The target is a bacterial restriction endonuclease type IV Mrr domain-containing protein.

Target sequence: MGFEPPRLCVQVKSGNDPVDVKVLRELQGVMKNFGAESGLLVSWGGFKPTVISEGRRLFFEIRLWDSGNLIEAVLNHYDELPAELQAELPLKRVWALVLQE

Starting nanobody, numbered sequentially along the chain: QVQLVESGGGSVQAGGSLRLSCAASGSFSKLKEIGWFRQAPGKEREGVAALITRSGDTYYADSVKGRFTVSLDNAKNTVYLQMNSLKPEDTALYYCAASATPFGLFPTRLPGAYWGQGTQVTVSA

This is the structural model for those sequences.
């Protein structure tokens, strides 16, 4: 096969609730299915402690961003974002209307 | 602009030690994350060790934890990788990498990351 795998898989959760480990496992599964080397999990509501703990072990595979990381990236580094993340973030920038769950 | 130059590679027998250096030129103070990656022939590049410059937090791949130590000398703008108890599977081209952005470093190159040319480490049985 001559196909190149995606370089970065991005998953964004815009709710206020902290992400649990199930969401991390879903991203890992997507990465495996696409042969991606790297993943970015963005959660406005942050991460439960078990996700933070797993994130340390997976440091070179998956990066975790909370709302602070996201705000800094959009405000100061948007043009430097990977194309995959820009594709996710333009859709998520209208998330000023994020529904409270 | 930041340029990264690795040194300290070489050949060593299993069980031996090596210390890699990565000298950064340019705006060192802007770097948020500095790390070491490696690539063996025919394999994909993998993360080895990383250091967050502001907090000093360190991270290691499971395969090197307990044997390798990453450290920073701010006065010399130099990051080190102390490699102890070396094994033949540690044989690879070792790269220093740094990021000035909050995105950090991955084996896959992202915008805003700087990479050195690499230094060879060979561990014979």
């Amino acid at each position: 096969m001559g196909f190149e795998p995606p370089r970065l898989c991005v998953q964004v959760k815009s709710g206020n609730d902290p992400v649990d480990v199930k969401v991390l496992r879903e991203l890992q599964g997507v990465m495996k299915n696409f042969g991606a080397e790297s993943g970015l999990l963005v959660s406005w509501g942050g991460f439960k402690p078990t996700v933070i703990s797993e994130g340390r072990r997976l440091f070179f595979e998956i990066r975790l961003w909370d709302s602070g990381n996201l705000i800094e990236a959009v405000l100061n580094h948007y043009d430097e974002l990977p194309a995959e993340l820009q594709a996710e973030l333009p859709l998520k920038r209208v998330w000023a209307l994020v529904l409270q769950e | 602009q930041v340029q990264l130059v690795e040194s300290g590679g070489g050949s060593v027998q299993a069980g031996g030690s090596l210390r890699l250096s990565c000298a950064a030129s340019g705006s060192f103070s802007k770097l948020k994350e500095i790390g070491w990656f490696r690539q063996a022939p025919g394999k994909e590049r993998e993360g080895v060790a990383a250091l967050i410059t502001r907090s000093g937090d360190t991270y290691y791949a499971d395969s090197v934890k307990g044997r390798f130590t990453v450290s920073l000398d701010n006065a010399k703008n130099t990051v080190y990788l102390q490699m102890n108890s070396l094994k033949p599977e540690d044989t690879a081209l070792y790269y220093c990498a740094a990021s000035a952005t909050p995105f950090g470093l991955f084996p896959t190159r992202l915008p805003g990351a700087y990479w050195g040319q690499g230094t060879q480490v060979t561990v014979s049985a």

All structures and outcomes here are computed predictions, and none has been tested by experiment.

## Variant 1: CDR2 and F106

What do A50V and Y59R in the nanobody's CDR2 do alongside F106E in CDR3? They are predicted to weaken binding greatly.

Originally, A50 rests against target F59 and F60, Y59 against target R56 and F59, and F106 against target S38, I62 and R63. The variant cannot be placed reliably, so its contacts are unknown. Putting charges where aromatic rings were packed is a plausible cause.

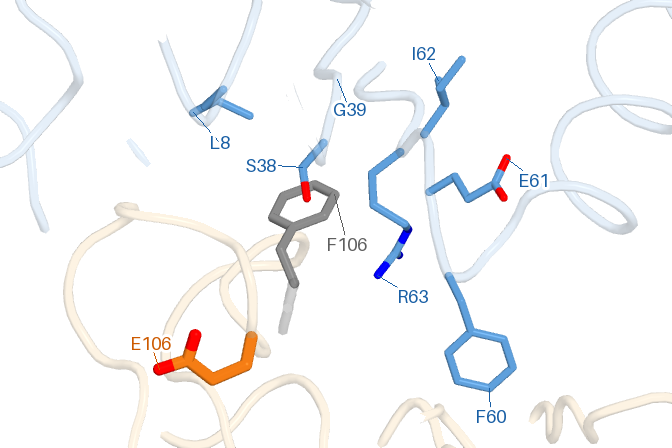
F106E near target S38, I62 and R63, with the old side chain gray, the new one orange and target residues blue. Only one of the repeated predictions is pictured each time, with dashes for its possible hydrogen bonds; the text goes by what most predictions agree on, which may be fewer bonds.

## Variant 2: Tyrosine at 103

How does the starting design respond to A100V, F103Y and L105P in CDR3? Computed binding goes down.

F103 lies among target W65, A73, H77 and L81. Tyrosine keeps target W65, adding a backbone hydrogen bond, but trades the others for target N69, perhaps because its hydroxyl suits this largely nonpolar patch poorly. P105 gains contact with target L8, S38 and R63, without rescuing the variant.

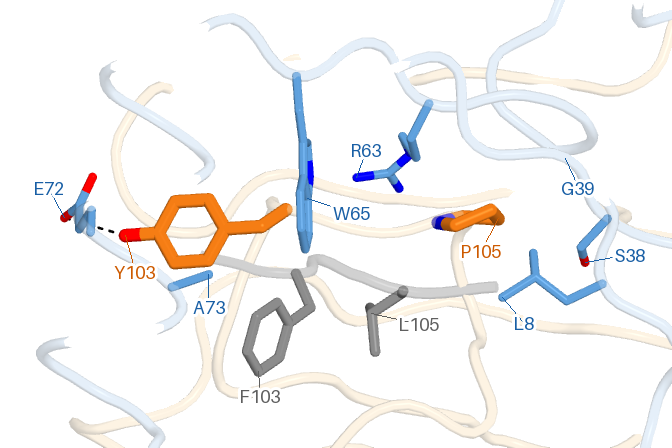
F103Y and L105P with target L8, S38, R63, W65 and A73.

## Variant 3: CDR1 and CDR3

What about K32Y in CDR1, with F103L and P107G in CDR3? The modelled interaction gets stronger, and this variant becomes the incumbent.

K32 forms a salt bridge with target E72, whereas Y32 hydrogen-bonds to target E72 and H77 and leans against the histidine. L103 stays hydrophobic, touching target W65 and P82. Glycine at 107 frees a backbone that proline constrains, and it hydrogen-bonds to target S38. Binder R54 also picks up a salt bridge with target E72. Any of these could contribute.

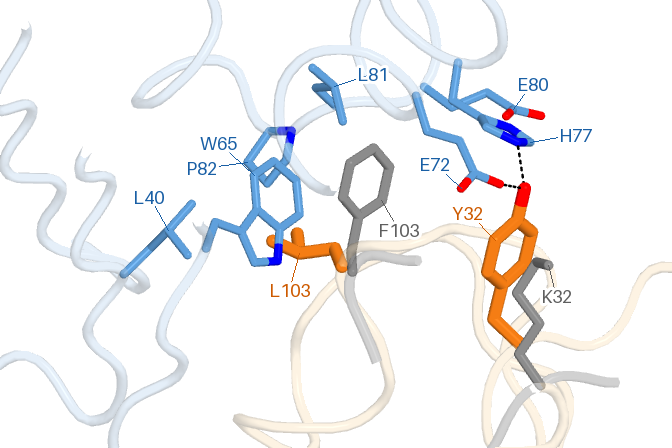
F103L and K32Y with target W65, E72, H77 and P82.

## Variant 4: Positions 32, 103 and 106

What happens when this incumbent receives Y32L, L103H and F106Y? It is predicted to bind far worse.

Leucine's side chain cannot replace Y32's hydrogen bonds to target E72 and H77. H103 exchanges target P82 for R63, and Y106 loses target G39. Both put polar groups into hydrophobic contacts, which may compound the loss in CDR1.

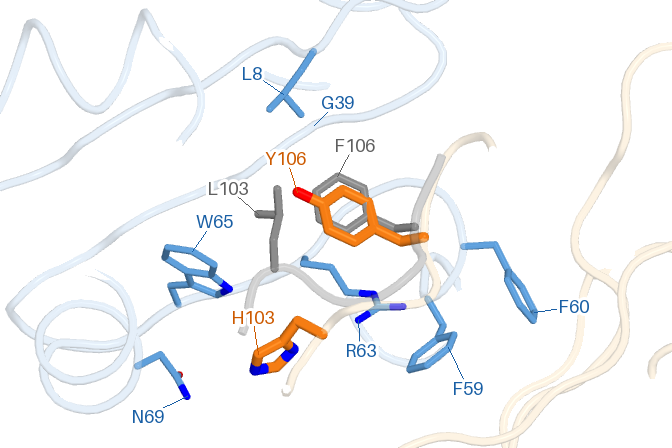
F106Y and L103H beside target L8, F60, R63 and W65.

## Variant 5: Glycines and a glutamine

How do Y32G in CDR1 and T108Q and R109G in CDR3 fare? The modelled interaction weakens.

Binder positions 108 and 109 have little contact before and none that persists afterward. The likeliest cost is removing the tyrosine that links target E72 and H77, although that mutation is not tested alone.

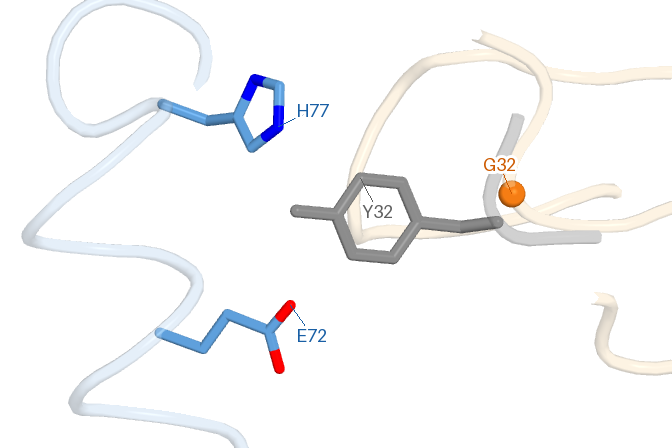
Y32G beside target E72 and H77.

## Variant 6: Serine at 102

Where do Y59M, P102S and L105I take computed binding? It falls below the incumbent's.

In CDR3, P102 fits its ring against target W65, A73 and H77. Serine exchanges that packing for a hydrogen bond to target E72, probably a poor trade where water competes for polar groups. M59 keeps target F59 but loses target R56, and I105 finds no lasting partner.

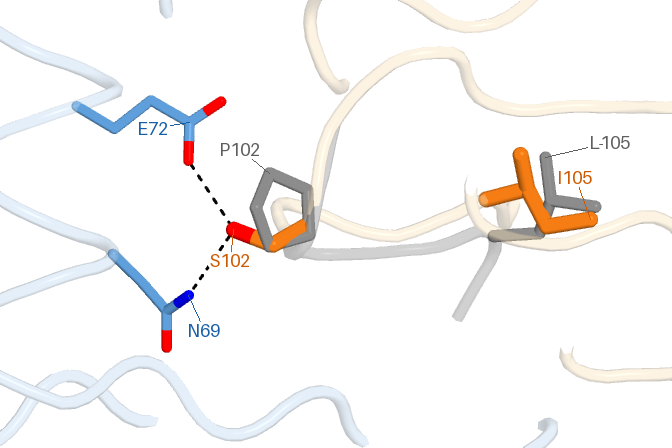
P102S and L105I near target N69 and E72, with the old binder overlaid on the new pose.

## Variant 7: Asparagine at 102

And Y59F with P102N and G104S? This combination is predicted to weaken binding.

Binder F59 preserves the tyrosine's contacts, and S104 makes no steady ones. N102 gives up proline's packing for a backbone hydrogen bond to target R63. The nanobody shifts and Y32 loses target H77, suggesting that the original CDR3 helps position CDR1.

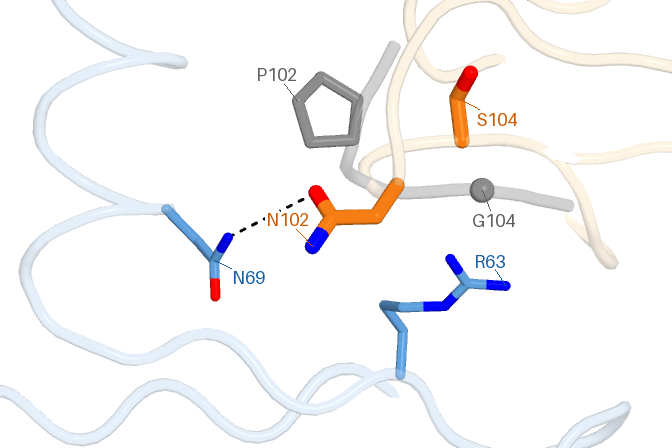
P102N and G104S near target R63 and N69, with the old binder superimposed on the new pose.

## Variant 8: A mutation in each CDR

What follows from Y32H, A50V and G104D? The nanobody is predicted to bind worse.

Histidine is aromatic and can hydrogen-bond, yet H32 holds neither target E72 nor H77, possibly because it lacks tyrosine's reach. V50 touches target F59 and F60 just as alanine does, while D104 forms no salt bridge with nearby target R63.

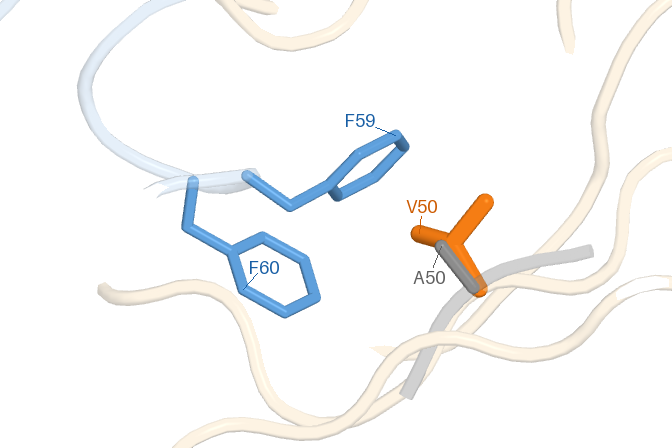
A50V against target F59 and F60.

## Variant 9: Tryptophan at 106

How does CDR3 take the consecutive mutations G104H, L105A and F106W? Computed binding drops.

In the incumbent, F106 nestles among target L8, S38, G39, F60 and R63. Tryptophan only grazes the surface, so it may be too bulky for this site. A105 remains peripheral and H104 adds a backbone hydrogen bond to target R63, but the binder moves and Y32 separates from target H77.

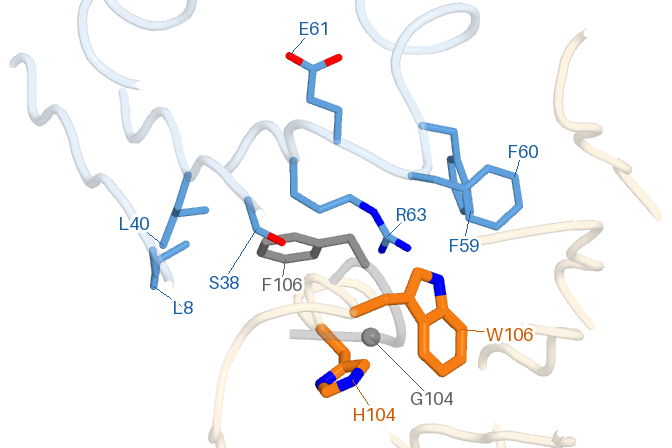
F106W and G104H with target L8, S38, F59, F60 and R63.

## Variant 10: Aspartate at 107

What is the effect of I52W in CDR2, together with L105I and G107D? The modelled interaction gets much weaker.

W52 loses isoleucine's contact with target F59. I105 and D107 both touch target S38, but the aspartate also brings its negative charge close to target E37. Charge repulsion and a disturbed CDR2, where R54 loses its salt bridge to target E72, are both reasonable suspects.

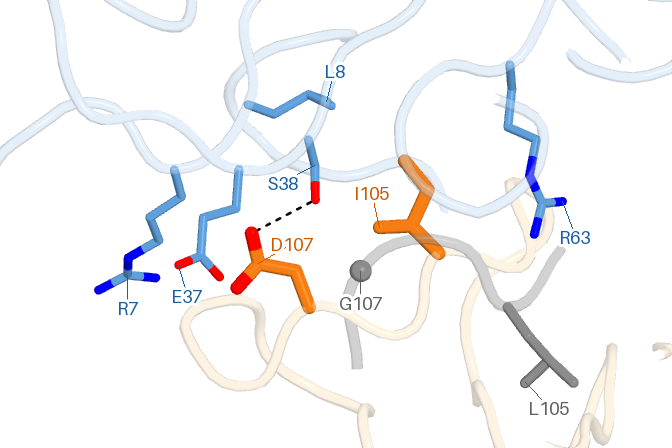
G107D and L105I near target R7, E37 and S38.

## Variant 11: Smaller CDR3 side chains

What comes of T101G, L105V and F106G? Computed binding falls sharply.

T101 has little contact to lose, but glycine at 106 removes all of phenylalanine's packing on the target's strands. The binder repositions, with V105 reaching target S38, F60 and E61 while Y32 and P102 leave target H77. The valine apparently cannot stand in for its missing neighbor.

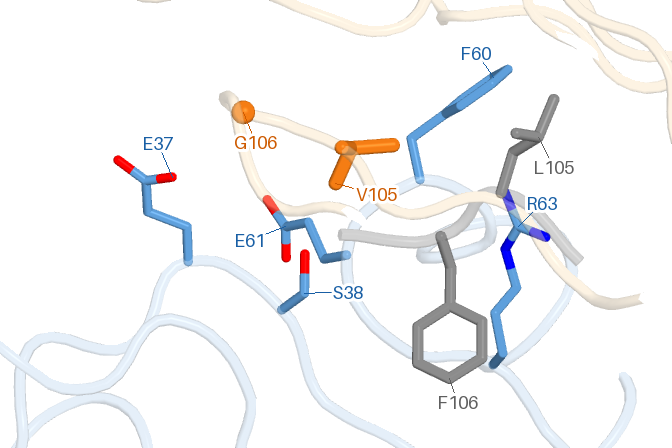
F106G and L105V near target S38, F60, E61 and R63, with the old binder overlaid on the new pose.

## Variant 12: Leucine at 106

How do T101S, F106L and A113I, all in CDR3, compare with the incumbent? They are predicted to strengthen binding, and all are carried forward.

L106 keeps target L8, S38 and R63, and exchanges target G39 and F60 for E61 and I62. Binder L103 also reaches target L40. Since neither S101 nor I113 has a steady partner, a better fit of branched leucine against the strands is the simplest reading, though indirect effects remain possible.

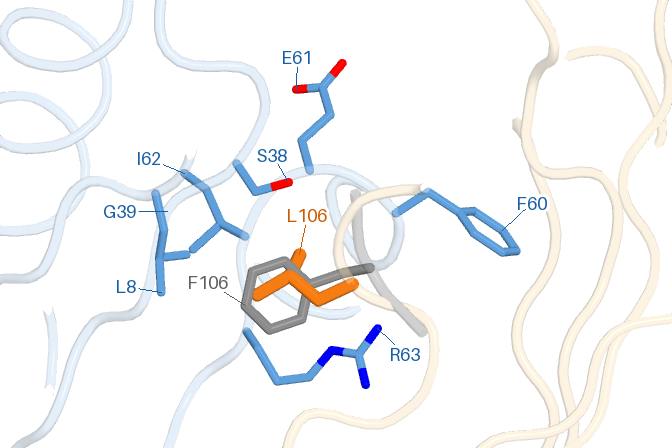
F106L among target L8, S38, E61, I62 and R63.

## Variant 13: Positions 54, 102 and 110

What if R54T in CDR2 joins P102A and L110Y in CDR3? The variant is predicted to bind worse.

Neutral threonine cannot maintain R54's salt bridge with target E72. A102 retains proline's partners and Y110 settles against target P82, but Y32 loses target H77. The cost may therefore lie in a looser hold on the target's helical surface.

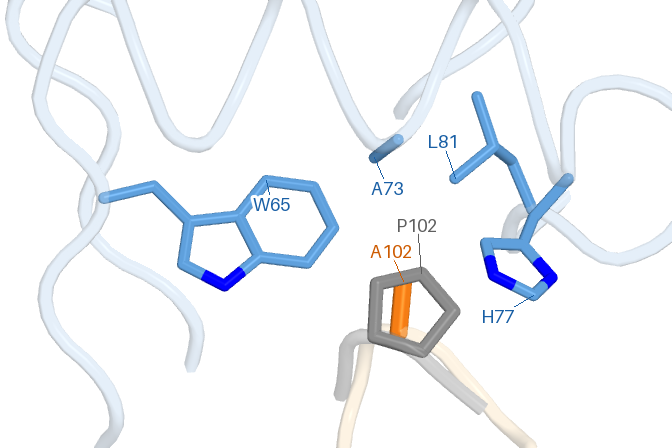
P102A beside target W65, A73 and H77.

## Variant 14: Positions 58, 59 and 100

What do T58Y and Y59V in CDR2 do with A100G in CDR3? Computed binding goes up, making this the new incumbent.

Y58 loses threonine's backbone hydrogen bond to target R56. V59 also leaves that arginine, while keeping target F59. Binder D57 now forms a salt bridge with target R56, perhaps because the smaller valine makes room.

Like alanine, G100 only brushes target H77, but contacts change further along CDR3. L106 takes over the backbone hydrogen bond to target S38 from G107, which now pairs with the backbone of target F60. Either loop could account for the gain.

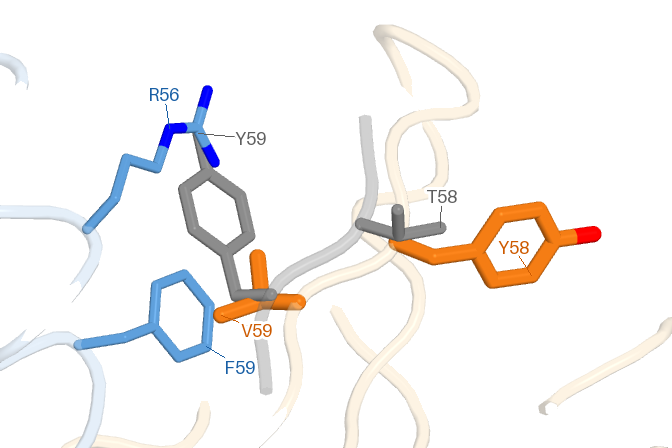
Y59V and T58Y with target R56 and F59.

## Variant 15: Threonine and methionine

How does this incumbent handle P102T, L103M and L105I? Its modelled interaction becomes far weaker.

T102 abandons target W65, A73 and H77 for E72, and M103 loses target P82, while position 105 stays marginal. The hydrogen bonds from Y32 to target H77 and from L106 to target S38 also disappear. Proline may be shaping the loop as well as supplying nonpolar surface.

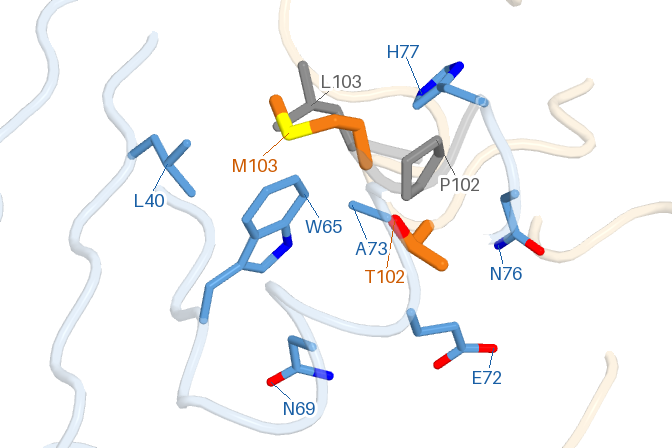
L103M and P102T with target L40, W65, E72 and H77.

## Variant 16: Positions 33, 109 and 111

What results from E33F in CDR1 plus R109N and P111Y in CDR3? Predicted binding declines steeply.

E33 forms a salt bridge with target R63, as R109 now does with target E37, and the neutral replacements erase both. F33 still touches target F59 and R63, but contact alone seems a poor substitute for complementary charge. Position 111 stays at the fringe.

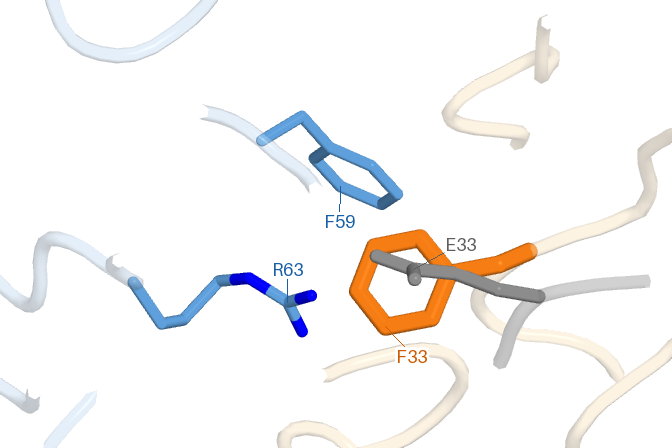
E33F beside target F59 and R63.

## Variant 17: Serines and a tyrosine

Which way do K30S in CDR1, V59Y and T108S move computed binding? They move it down.

Position 30 has no stable contact either way. Tyrosine at 59 returns to target R56 and binder D57 loses its salt bridge, consistent with competition for that arginine. Serine keeps a hydroxyl at 108, yet loses the hydrogen bonds and packing that threonine now makes with target E37.

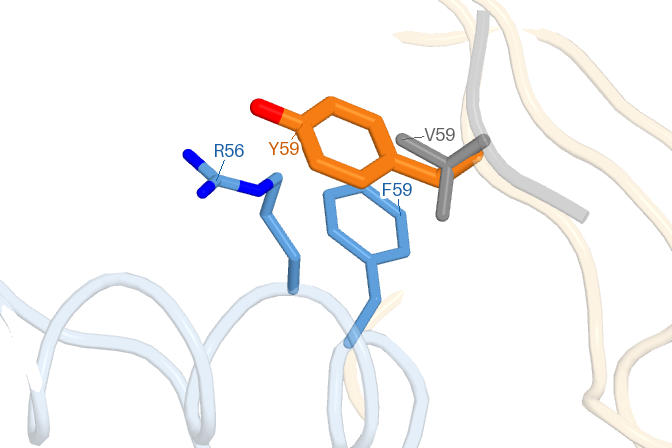
V59Y against target R56 and F59.

## Variant 18: Prolines at 52 and 106

What happens with I52P, V59Y and L106P? The nanobody is predicted to bind much worse.

P52 still meets target F59, and Y59 again reaches target R56. P106 keeps target S38 and R63 but loses E61 and I62. Framework F37 also leaves target F60, and L110 leaves target R7, hinting that proline's backbone constraints spread beyond the mutated sites.

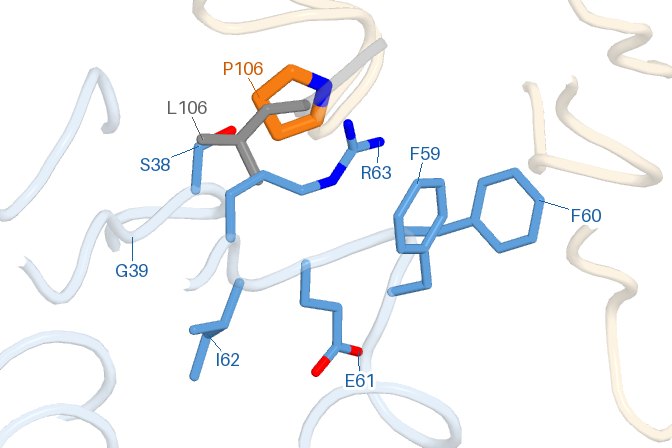
L106P among target S38, E61, I62 and R63.

## The resulting design

Variant 14 is the best overall, carrying K32Y, T58Y, Y59V, A100G, T101S, F103L, F106L, P107G and A113I. It is predicted to bind far better than the starting nanobody, with moderate confidence in the modelled interface.

Final sequence: QVQLVESGGGSVQAGGSLRLSCAASGSFSKLYEIGWFRQAPGKEREGVAALITRSGDYVYADSVKGRFTVSLDNAKNTVYLQMNSLKPEDTALYYCAASGSPLGLLGTRLPGIYWGQGTQVTVSA

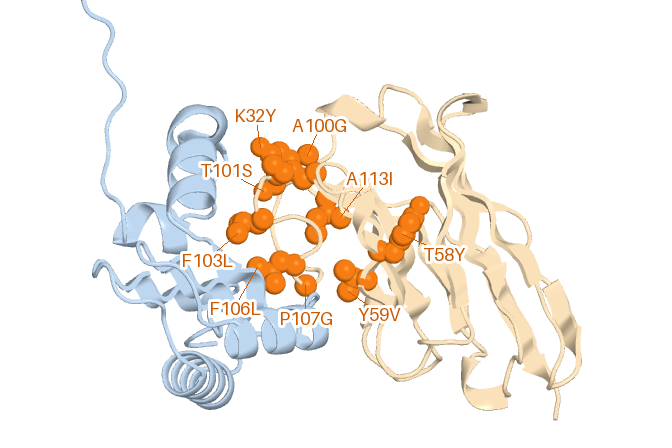
The final complex, with the target pale blue, the binder pale orange and side chains that differ from the start as orange spheres.

## What this target wants

The predictions favor a CDR3 with moderately sized hydrophobic side chains: proline at 102 against target W65, A73 and H77, leucine at 103 against target L40, W65 and P82, and leucine at 106 against target S38, I62 and R63. Glycine at 107 appears to suit backbone pairing with target F60. Binder F37, A50, I52 and V59 cover the target's aromatic F59 and F60.

Around this core, the predictions favor tyrosine at 32 to span target E72 and H77, and threonine at 108 to engage target E37. Complementary charges complete the interface, with binder E33, R54, D57 and R109 pairing with target R63, E72, R56 and E37, respectively.

Because the mutations come in groups, each preference is an inference. With that caveat, the predictions argue against polar replacements at binder positions 102 and 103, against charged, very bulky, glycine or proline residues at 106, against an acid at 107 beside target E37, and against removing a salt bridge without supplying another polar partner.